# Fitting a nanobody to a Listeria PRD domain

A binder at this site has to solve two chemical problems at once. The largely helical surface carries oily side chains, which suit close nonpolar packing, and among them lie acids and bases, which need water or a polar partner. The target is a PRD domain-containing protein from Listeria, possibly just one domain of it, and the binder is a nanobody.

Target sequence: MSFETDWQMISERSGDAMFFEKVMKKAKTEAEHDGIFLEPAQELGLASHVAAMIRRGREGEMFTIEDKALFDEVSLDSLYLAARICGMVSGIHEDEKYLLSIHFETAKLN

Starting nanobody: QVQLAESGGGLVQPGGSLRLSCSASGGYSRFFTMGWYRQAPGKQRELVASIFIFDPDFTNYADSVKGRFTISRDNVEKRVYLEMNNLKPEDTAVYYCNAGRLARQYWGQGTQVTVSS

Folding the sequences together gives this model.
Amino acid sequence: MSFETDWQMISERSGDAMFFEKVMKKAKTEAEHDGIFLEPAQELGLASHVAAMIRRGREGEMFTIEDKALFDEVSLDSLYLAARICGMVSGIHEDEKYLLSIHFETAKLN
Amino acid sequence: QVQLAESGGGLVQPGGSLRLSCSASGGYSRFFTMGWYRQAPGKQRELVASIFIFDPDFTNYADSVKGRFTISRDNVEKRVYLEMNNLKPEDTAVYYCNAGRLARQYWGQGTQVTVSS
């Protein structure tokens, strides 16, 4: 399957394709401003996560982190970037930022 | 010390199926990703499939295996599986379990998969 086909399926799974696109545009713009450039596969991974996060917020499914020490090596800038993106999505736990930050931190290693 | 253990490799005919399994000593909850790479003789190691441990819907597949291979995890048994269907001779390789946490990567010893008549 192509990037475009995978993207379309992810967008639909979010339950709100228009909002999903808005969040992804902001996430990519903010990452680029911070010097973070995602490869296509990483972008699809981020998209899949954002779609799931939007769905969790809509469905009332709360995600929490039991052991935040797992994320001690994530840089503050990746965490703050993730927090800004999570802030766009209603109905999610603040801990979502930890999970989302992994995508940005990993892309720094490119 | 992290140790990854693979199982499930073997010899199969074209069109056959195998299921690979990987476990990590101490479980996999301290990794962000797990997955499978493969290396055929004389070729570079390549990604086959990966899964995000905290959200198993986050999967990634090499184009050459999409639709034929499925990665999954079992949170009770703390294992990651690769279901390989419709195997082809070009799938012949040593398959390595991989686990990652940011820049840190851990590798298993590998299991041989041979697809031949």

All structures and changes in binding here come from computer modelling, with nothing measured at the bench. Residues are numbered sequentially along each chain, without an antibody numbering scheme. Substitutions are always in the binder, and each variant is compared with the working design, the best one so far.

## The binding loops and the helical face

How should the L102H variant rank against the working design?

Prediction: below it. In CDR3, the binder's L102 lies against target E73 and E105. With histidine there, the model cannot place the binder reliably. A polar ring may be a poor substitute for leucine against the carbon stems of those glutamates.

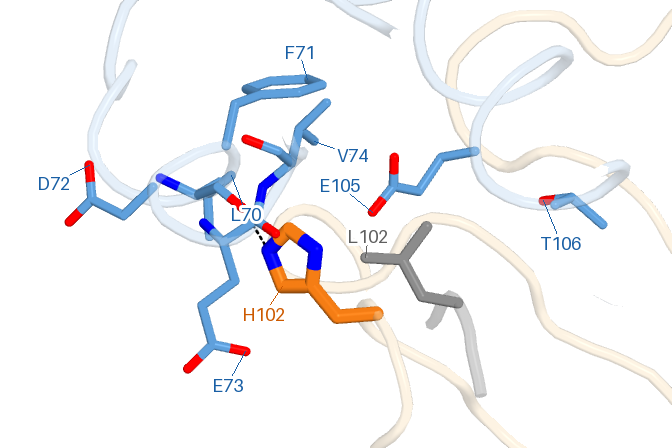
Close-up of L102H near target E73 and E105, with the old side chain gray, the new one orange and target residues blue. These views use one predicted model apiece and draw its polar contacts as dashes; the text counts only contacts that most of the models share.

Can F54D+R104K out-bind the working design in the model?

Prediction: no, it falls short. The binder's F54, in CDR2, rests on target L99, while its R104, in CDR3, forms a salt bridge with target E73. The variant has no dependable pose. An acid beside leucine could be costly, but lysine also changes the reach of the positive charge, and the effects cannot be separated.

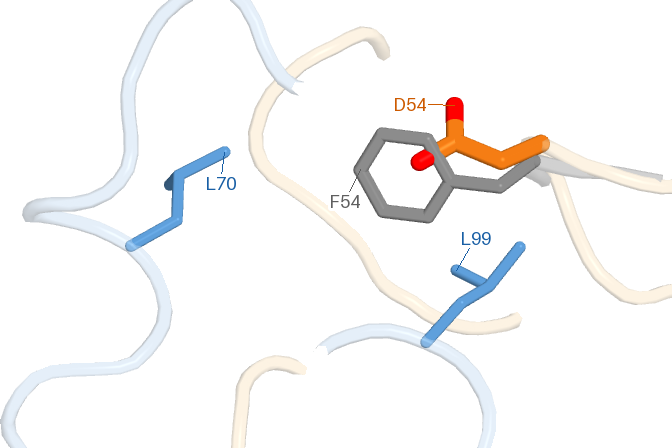
F54D near target L70 and L99, with the variant laid onto the earlier design's pose.

Is a colleague right to expect poorer binding from F32W+F52L?

Prediction: no, binding is comparable, and the working design stays. In CDR1, F32 meets target F71 and I102. Tryptophan trades F71 for V74 and hydrogen-bonds to the target's L70 backbone. In CDR2, F52 covers target L99 and I102, whereas leucine only grazes I102. The binder's F58 also leaves target H103. Gains and losses may cancel.

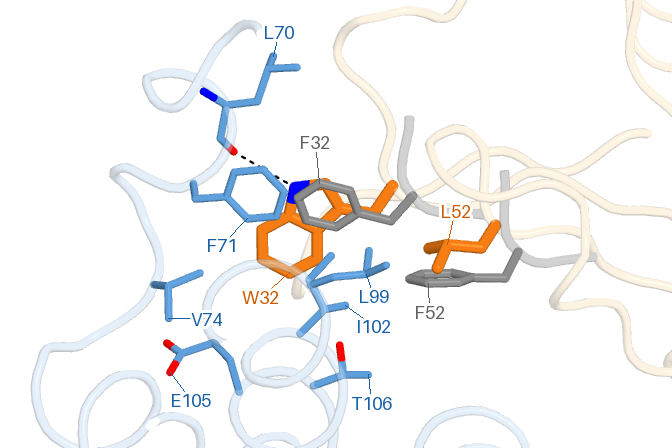
F32W+F52L among target L70, F71, V74, L99 and I102.

## The ends of CDR2 and CDR3

Assess whether F58I damages predicted binding.

Prediction: it doesn't; binding improves, and F58I is carried forward. In CDR2, phenylalanine touches target S48 and H103, while isoleucine settles against H49. A compact, branched side chain may fit this helix better than a flat ring. The gain comes even though framework D63 now approaches the target's like-charged D6.

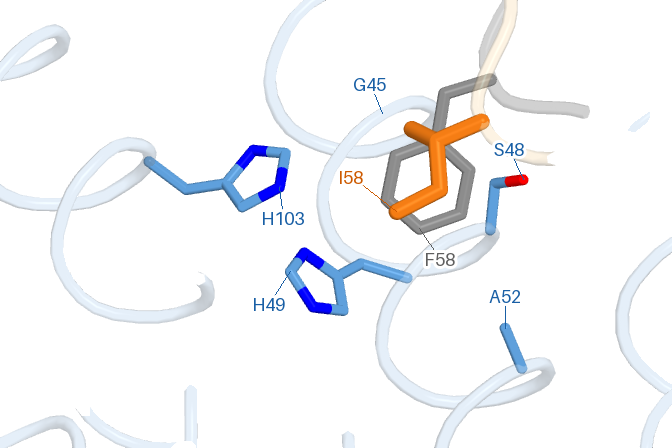
F58I beside target S48, H49 and H103.

Does D57E+L102I push predicted affinity up or down?

Prediction: up, and both substitutions join the working design. In CDR2, D57 only brushes target S48. The longer glutamate reaches R55 for a salt bridge, although it also nears the target's acidic E61. Isoleucine at binder position 102 keeps target E73 and E105 and adds the target's own I102. Meanwhile binder R101 and A103 lose packing on target L70 and L109, respectively. Either substitution could be responsible for the gain.

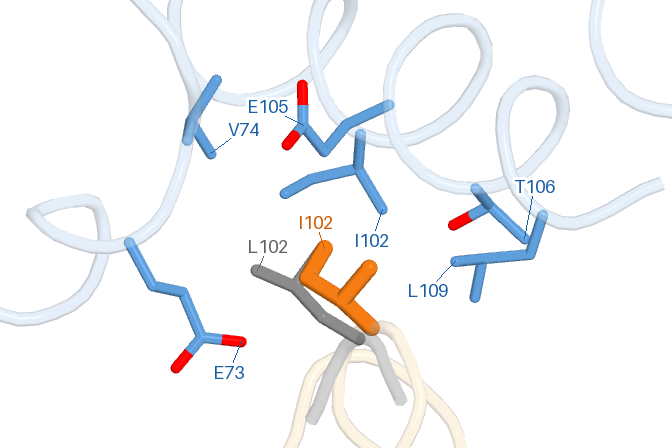
L102I near target E73, I102 and E105.

## CDR1 and the hydrophobic patch

Where should F32L+I102M rank against the working design?

Prediction: far below it. Binder F32 and I102 both lean on target I102, with F32 also meeting F71. After the substitutions, no trustworthy complex emerges. Both replacements are nonpolar, which suggests that shape matters here as well as oiliness, though neither can be blamed alone.

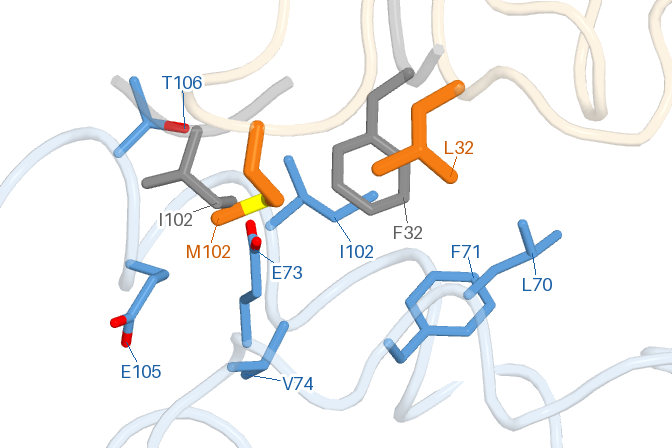
F32L+I102M near target F71, E73, I102 and E105.

Is R30M expected to out-bind the working design?

Prediction: no, it ties and is set aside. Arginine and methionine alike make only glancing contact with target L70. This CDR1 position probably lies too near the rim for its charge to matter much.

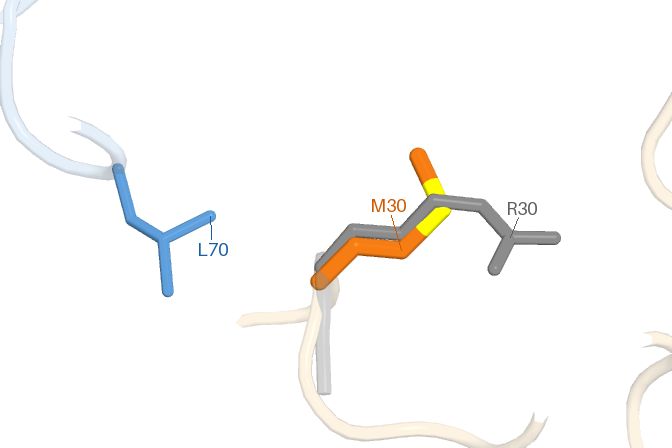
R30M beside target L70.

A colleague expects F54V to bind more poorly. Does the model agree?

Prediction: yes, and by a wide margin. In the working design, binder F54 sits among target F63, L70, F71 and L99. Valine keeps F63 and L99 but loses L70 and F71, so it seems too short for this hydrophobic patch.

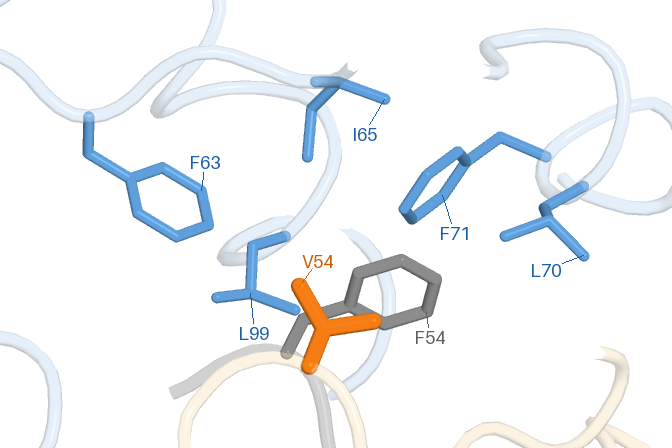
F54V among target F63, L70, F71 and L99.

Assess whether F54L harms modelled binding.

Prediction: it doesn't; binding improves, and F54L enters the working design. Leucine holds target F71 and L99 while giving up F63 and L70, and binder I102 slips off target I102. Fewer contacts do not explain a gain. One inference is that leucine reaches F71, as valine cannot, and fits more easily than a rigid ring.

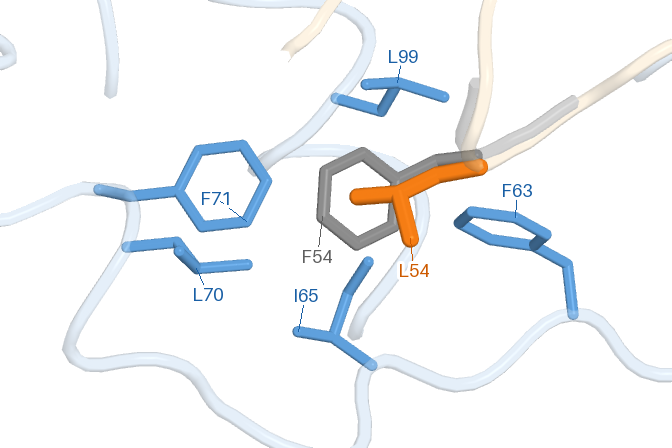
F54L among target F63, L70, F71 and L99.

## Positions flanking the contact residues

Which way does T33V move predicted affinity?

Prediction: neither direction, it seems, so the working design is unchanged. At this CDR1 position, neither threonine nor the similarly shaped valine makes lasting contact with the target. Elsewhere, framework K66 gains packing on target D6, and binder I102 returns to target I102, without evident benefit.

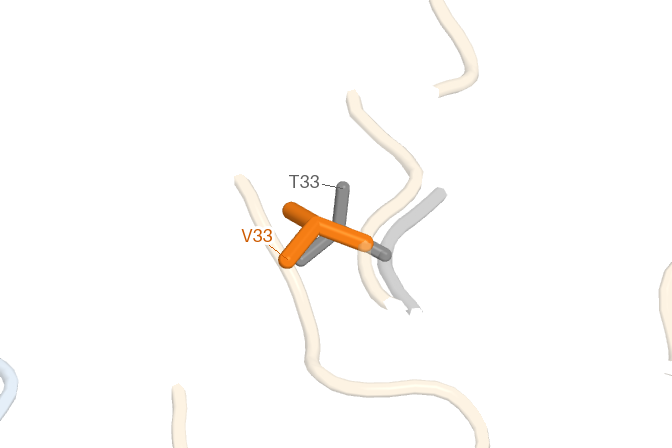
T33V, with no target residue close enough to be drawn.

How should T33V+G100R rank against the working design?

Prediction: above it, and both substitutions are kept. V33 still has no steady partner. In CDR3, G100 has none either, and arginine only skims target T106. However, binder F32 gains target L70, F52 gains target I102, and K66 packs on target D6. Since T33V alone ties, G100R appears to make the difference, at least alongside V33. Replacing a flexible glycine may steady the loop and help neighbouring residues settle.

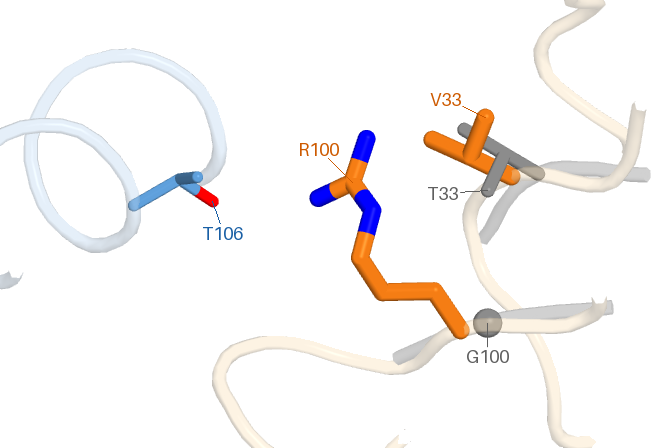
T33V+G100R, with target T106.

## Side chains facing target I102 and H49

Can I102L out-bind the working design in the model?

Prediction: no, it falls short. Leucine keeps target E73 and E105 but loses target I102, and a salt bridge gained between binder R104 and target E73 does not compensate. Isoleucine branches nearer the backbone, which may place its carbons better. This suggests that L102I contributed to the earlier gain with D57E.

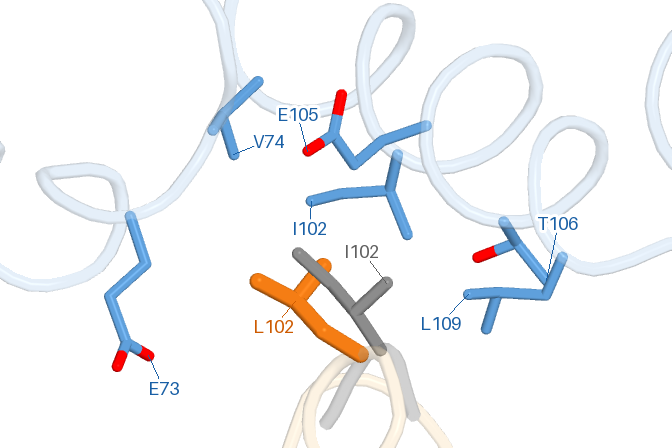
I102L near target E73, I102 and E105.

Is it true, as a colleague expects, that F32W weakens binding?

Prediction: yes, severely. Binder F32 packs against target L70, F71 and I102. Tryptophan keeps F71 and I102, adds V74 and hydrogen-bonds to the L70 backbone, but binder I102 loses target I102 and K66 loses target M1. The larger ring may displace its neighbours. It was tolerated alongside F52L in an earlier design, so its cost seems to depend on its surroundings.

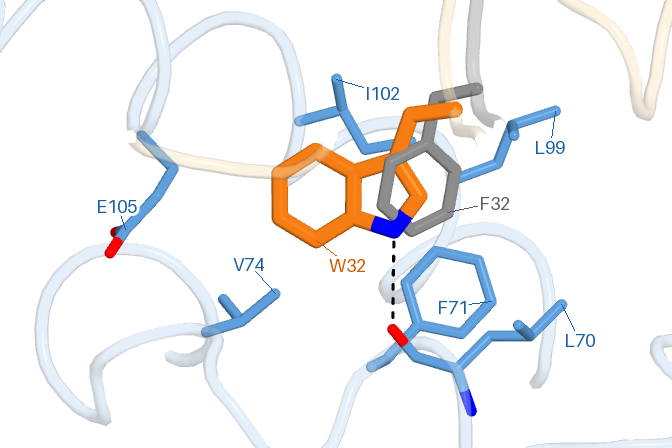
F32W among target L70, F71, V74 and I102.

Assess whether I58V damages predicted binding.

Prediction: it does; binding suffers. Valine retains target H49 and adds S48, while binder E57 gains target A52. These contacts do not explain the decline. With phenylalanine also predicted to do worse here, isoleucine may simply be the best-fitting size of those tried.

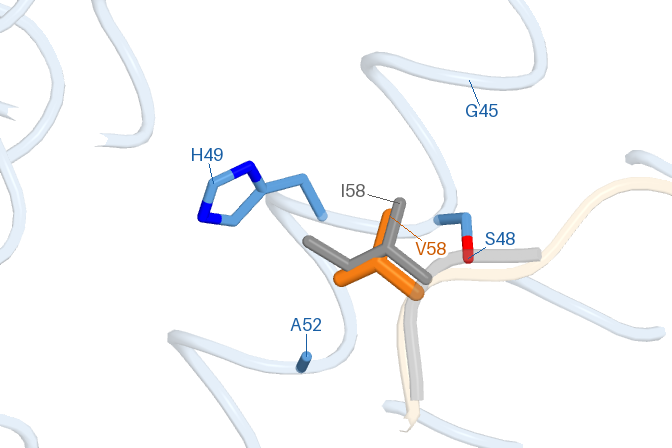
I58V beside target S48, H49 and A52.

Does F32E+F52S send predicted affinity up or down?

Prediction: sharply down. Binder F32 covers target L70, F71 and I102, and F52 covers L99, I102 and H103. With an acid and a small polar residue in their places, the model finds no convincing arrangement. Stripping both rings from a mostly oily surface is the likely cause, though their shares are unknown.

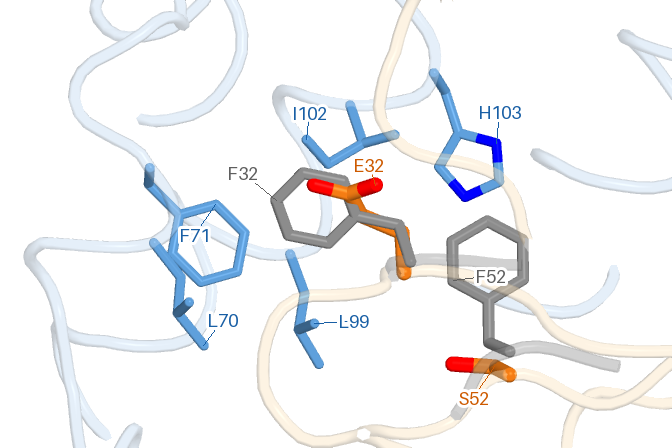
F32E+F52S near target L70, F71, L99, I102 and H103.

Where does I58V+I102L rank against the working design?

Prediction: far below it. As before, valine touches target S48 and H49, leucine loses target I102, and binder R104 pairs with target E73. Now binder F52 also comes off target L99. Each substitution is unfavourable alone, and their costs appear to accumulate.

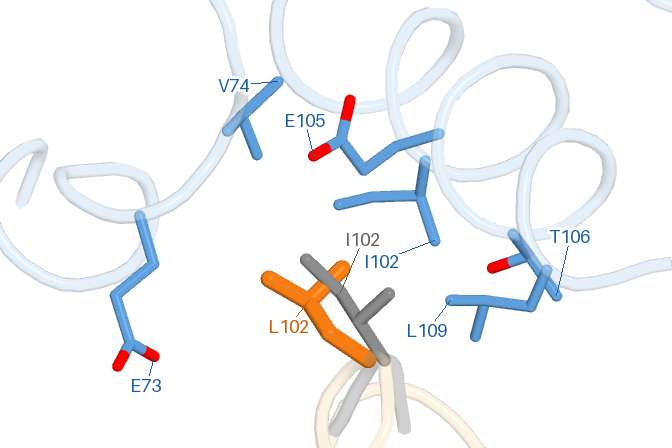
I102L near target E73, I102 and E105.

## Around the target's charged residues

Is D55N+R100S expected to out-bind the working design?

Prediction: no, it falls far short. In CDR2, D55 forms a salt bridge with target R56, whereas neutral asparagine only lightly touches H49, R56 and L99. Serine at binder position 100 loses arginine's faint contact with target T106. Binder F52 also leaves target L99, and L54 leaves target F71. The lost charge pair is a plausible cause, but R100S may contribute too.

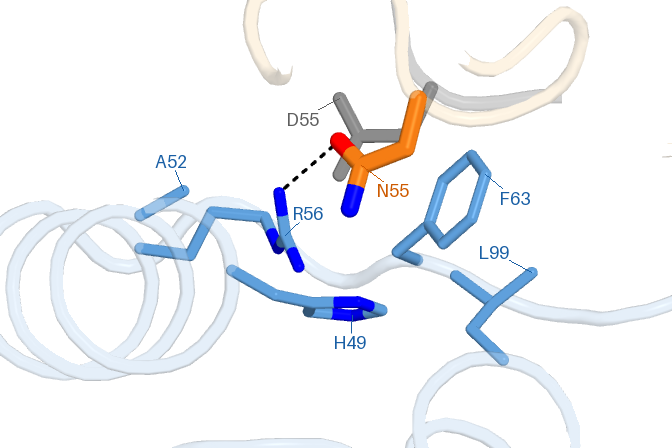
D55N near target H49, R56 and L99.

A colleague expects I102W to bind more poorly. Does the model bear that out?

Prediction: yes, much more poorly. Tryptophan keeps isoleucine's contacts with target E73, I102 and E105 and extends to F71 and V74. Yet binder R101 loses its salt bridge with target E73. The bulky ring may disturb CDR3 at a cost that its extra packing cannot repay.

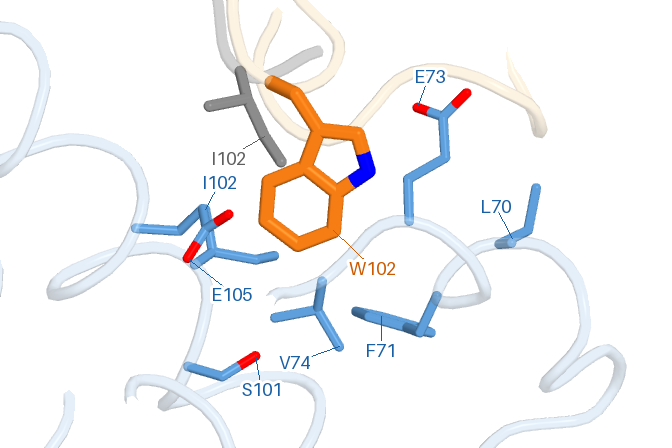
I102W among target F71, E73, V74, I102 and E105.

## What the target asks of a binder

The best design overall carries T33V+F54L+D57E+I58 in place of F58, together with G100R+L102I. Its interface is modelled with confidence, and its predicted binding is far better than that of the starting nanobody.

Final sequence: QVQLAESGGGLVQPGGSLRLSCSASGGYSRFFVMGWYRQAPGKQRELVASIFILDPEITNYADSVKGRFTISRDNVEKRVYLEMNNLKPEDTAVYYCNARRIARQYWGQGTQVTVSS

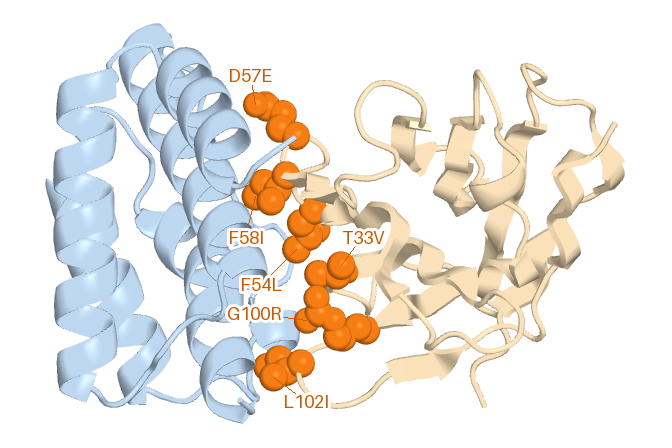
The whole final complex, with the target pale blue, the binder pale orange and side chains that differ from the start as orange spheres.

The predictions favour a closely fitted nonpolar centre. Binder F32 and F52 cover target L70, F71, L99, I102 and H103 between them, and L54 meets F71 and L99. Isoleucine is preferred at binder position 58, against target H49, and at 102, against target E73, I102 and E105.

Around that centre, the favoured design pairs opposite charges: binder D55 with target R56, E57 with R55, K66 with D6, and R101 with E73. These pairs are not tested singly. Arginine at binder position 100 seems to help indirectly, while the substitutions tried alone at 30 and 33 matter little.

The predictions argue against valine at binder positions 54 and 58, against histidine, leucine or tryptophan at 102, and against tryptophan at 32 while F52 is present. Paired substitutions also caution against making the nonpolar centre polar or neutralising D55. On this surface, the model favours side chains of fitting length and branching over those that merely touch more of the target.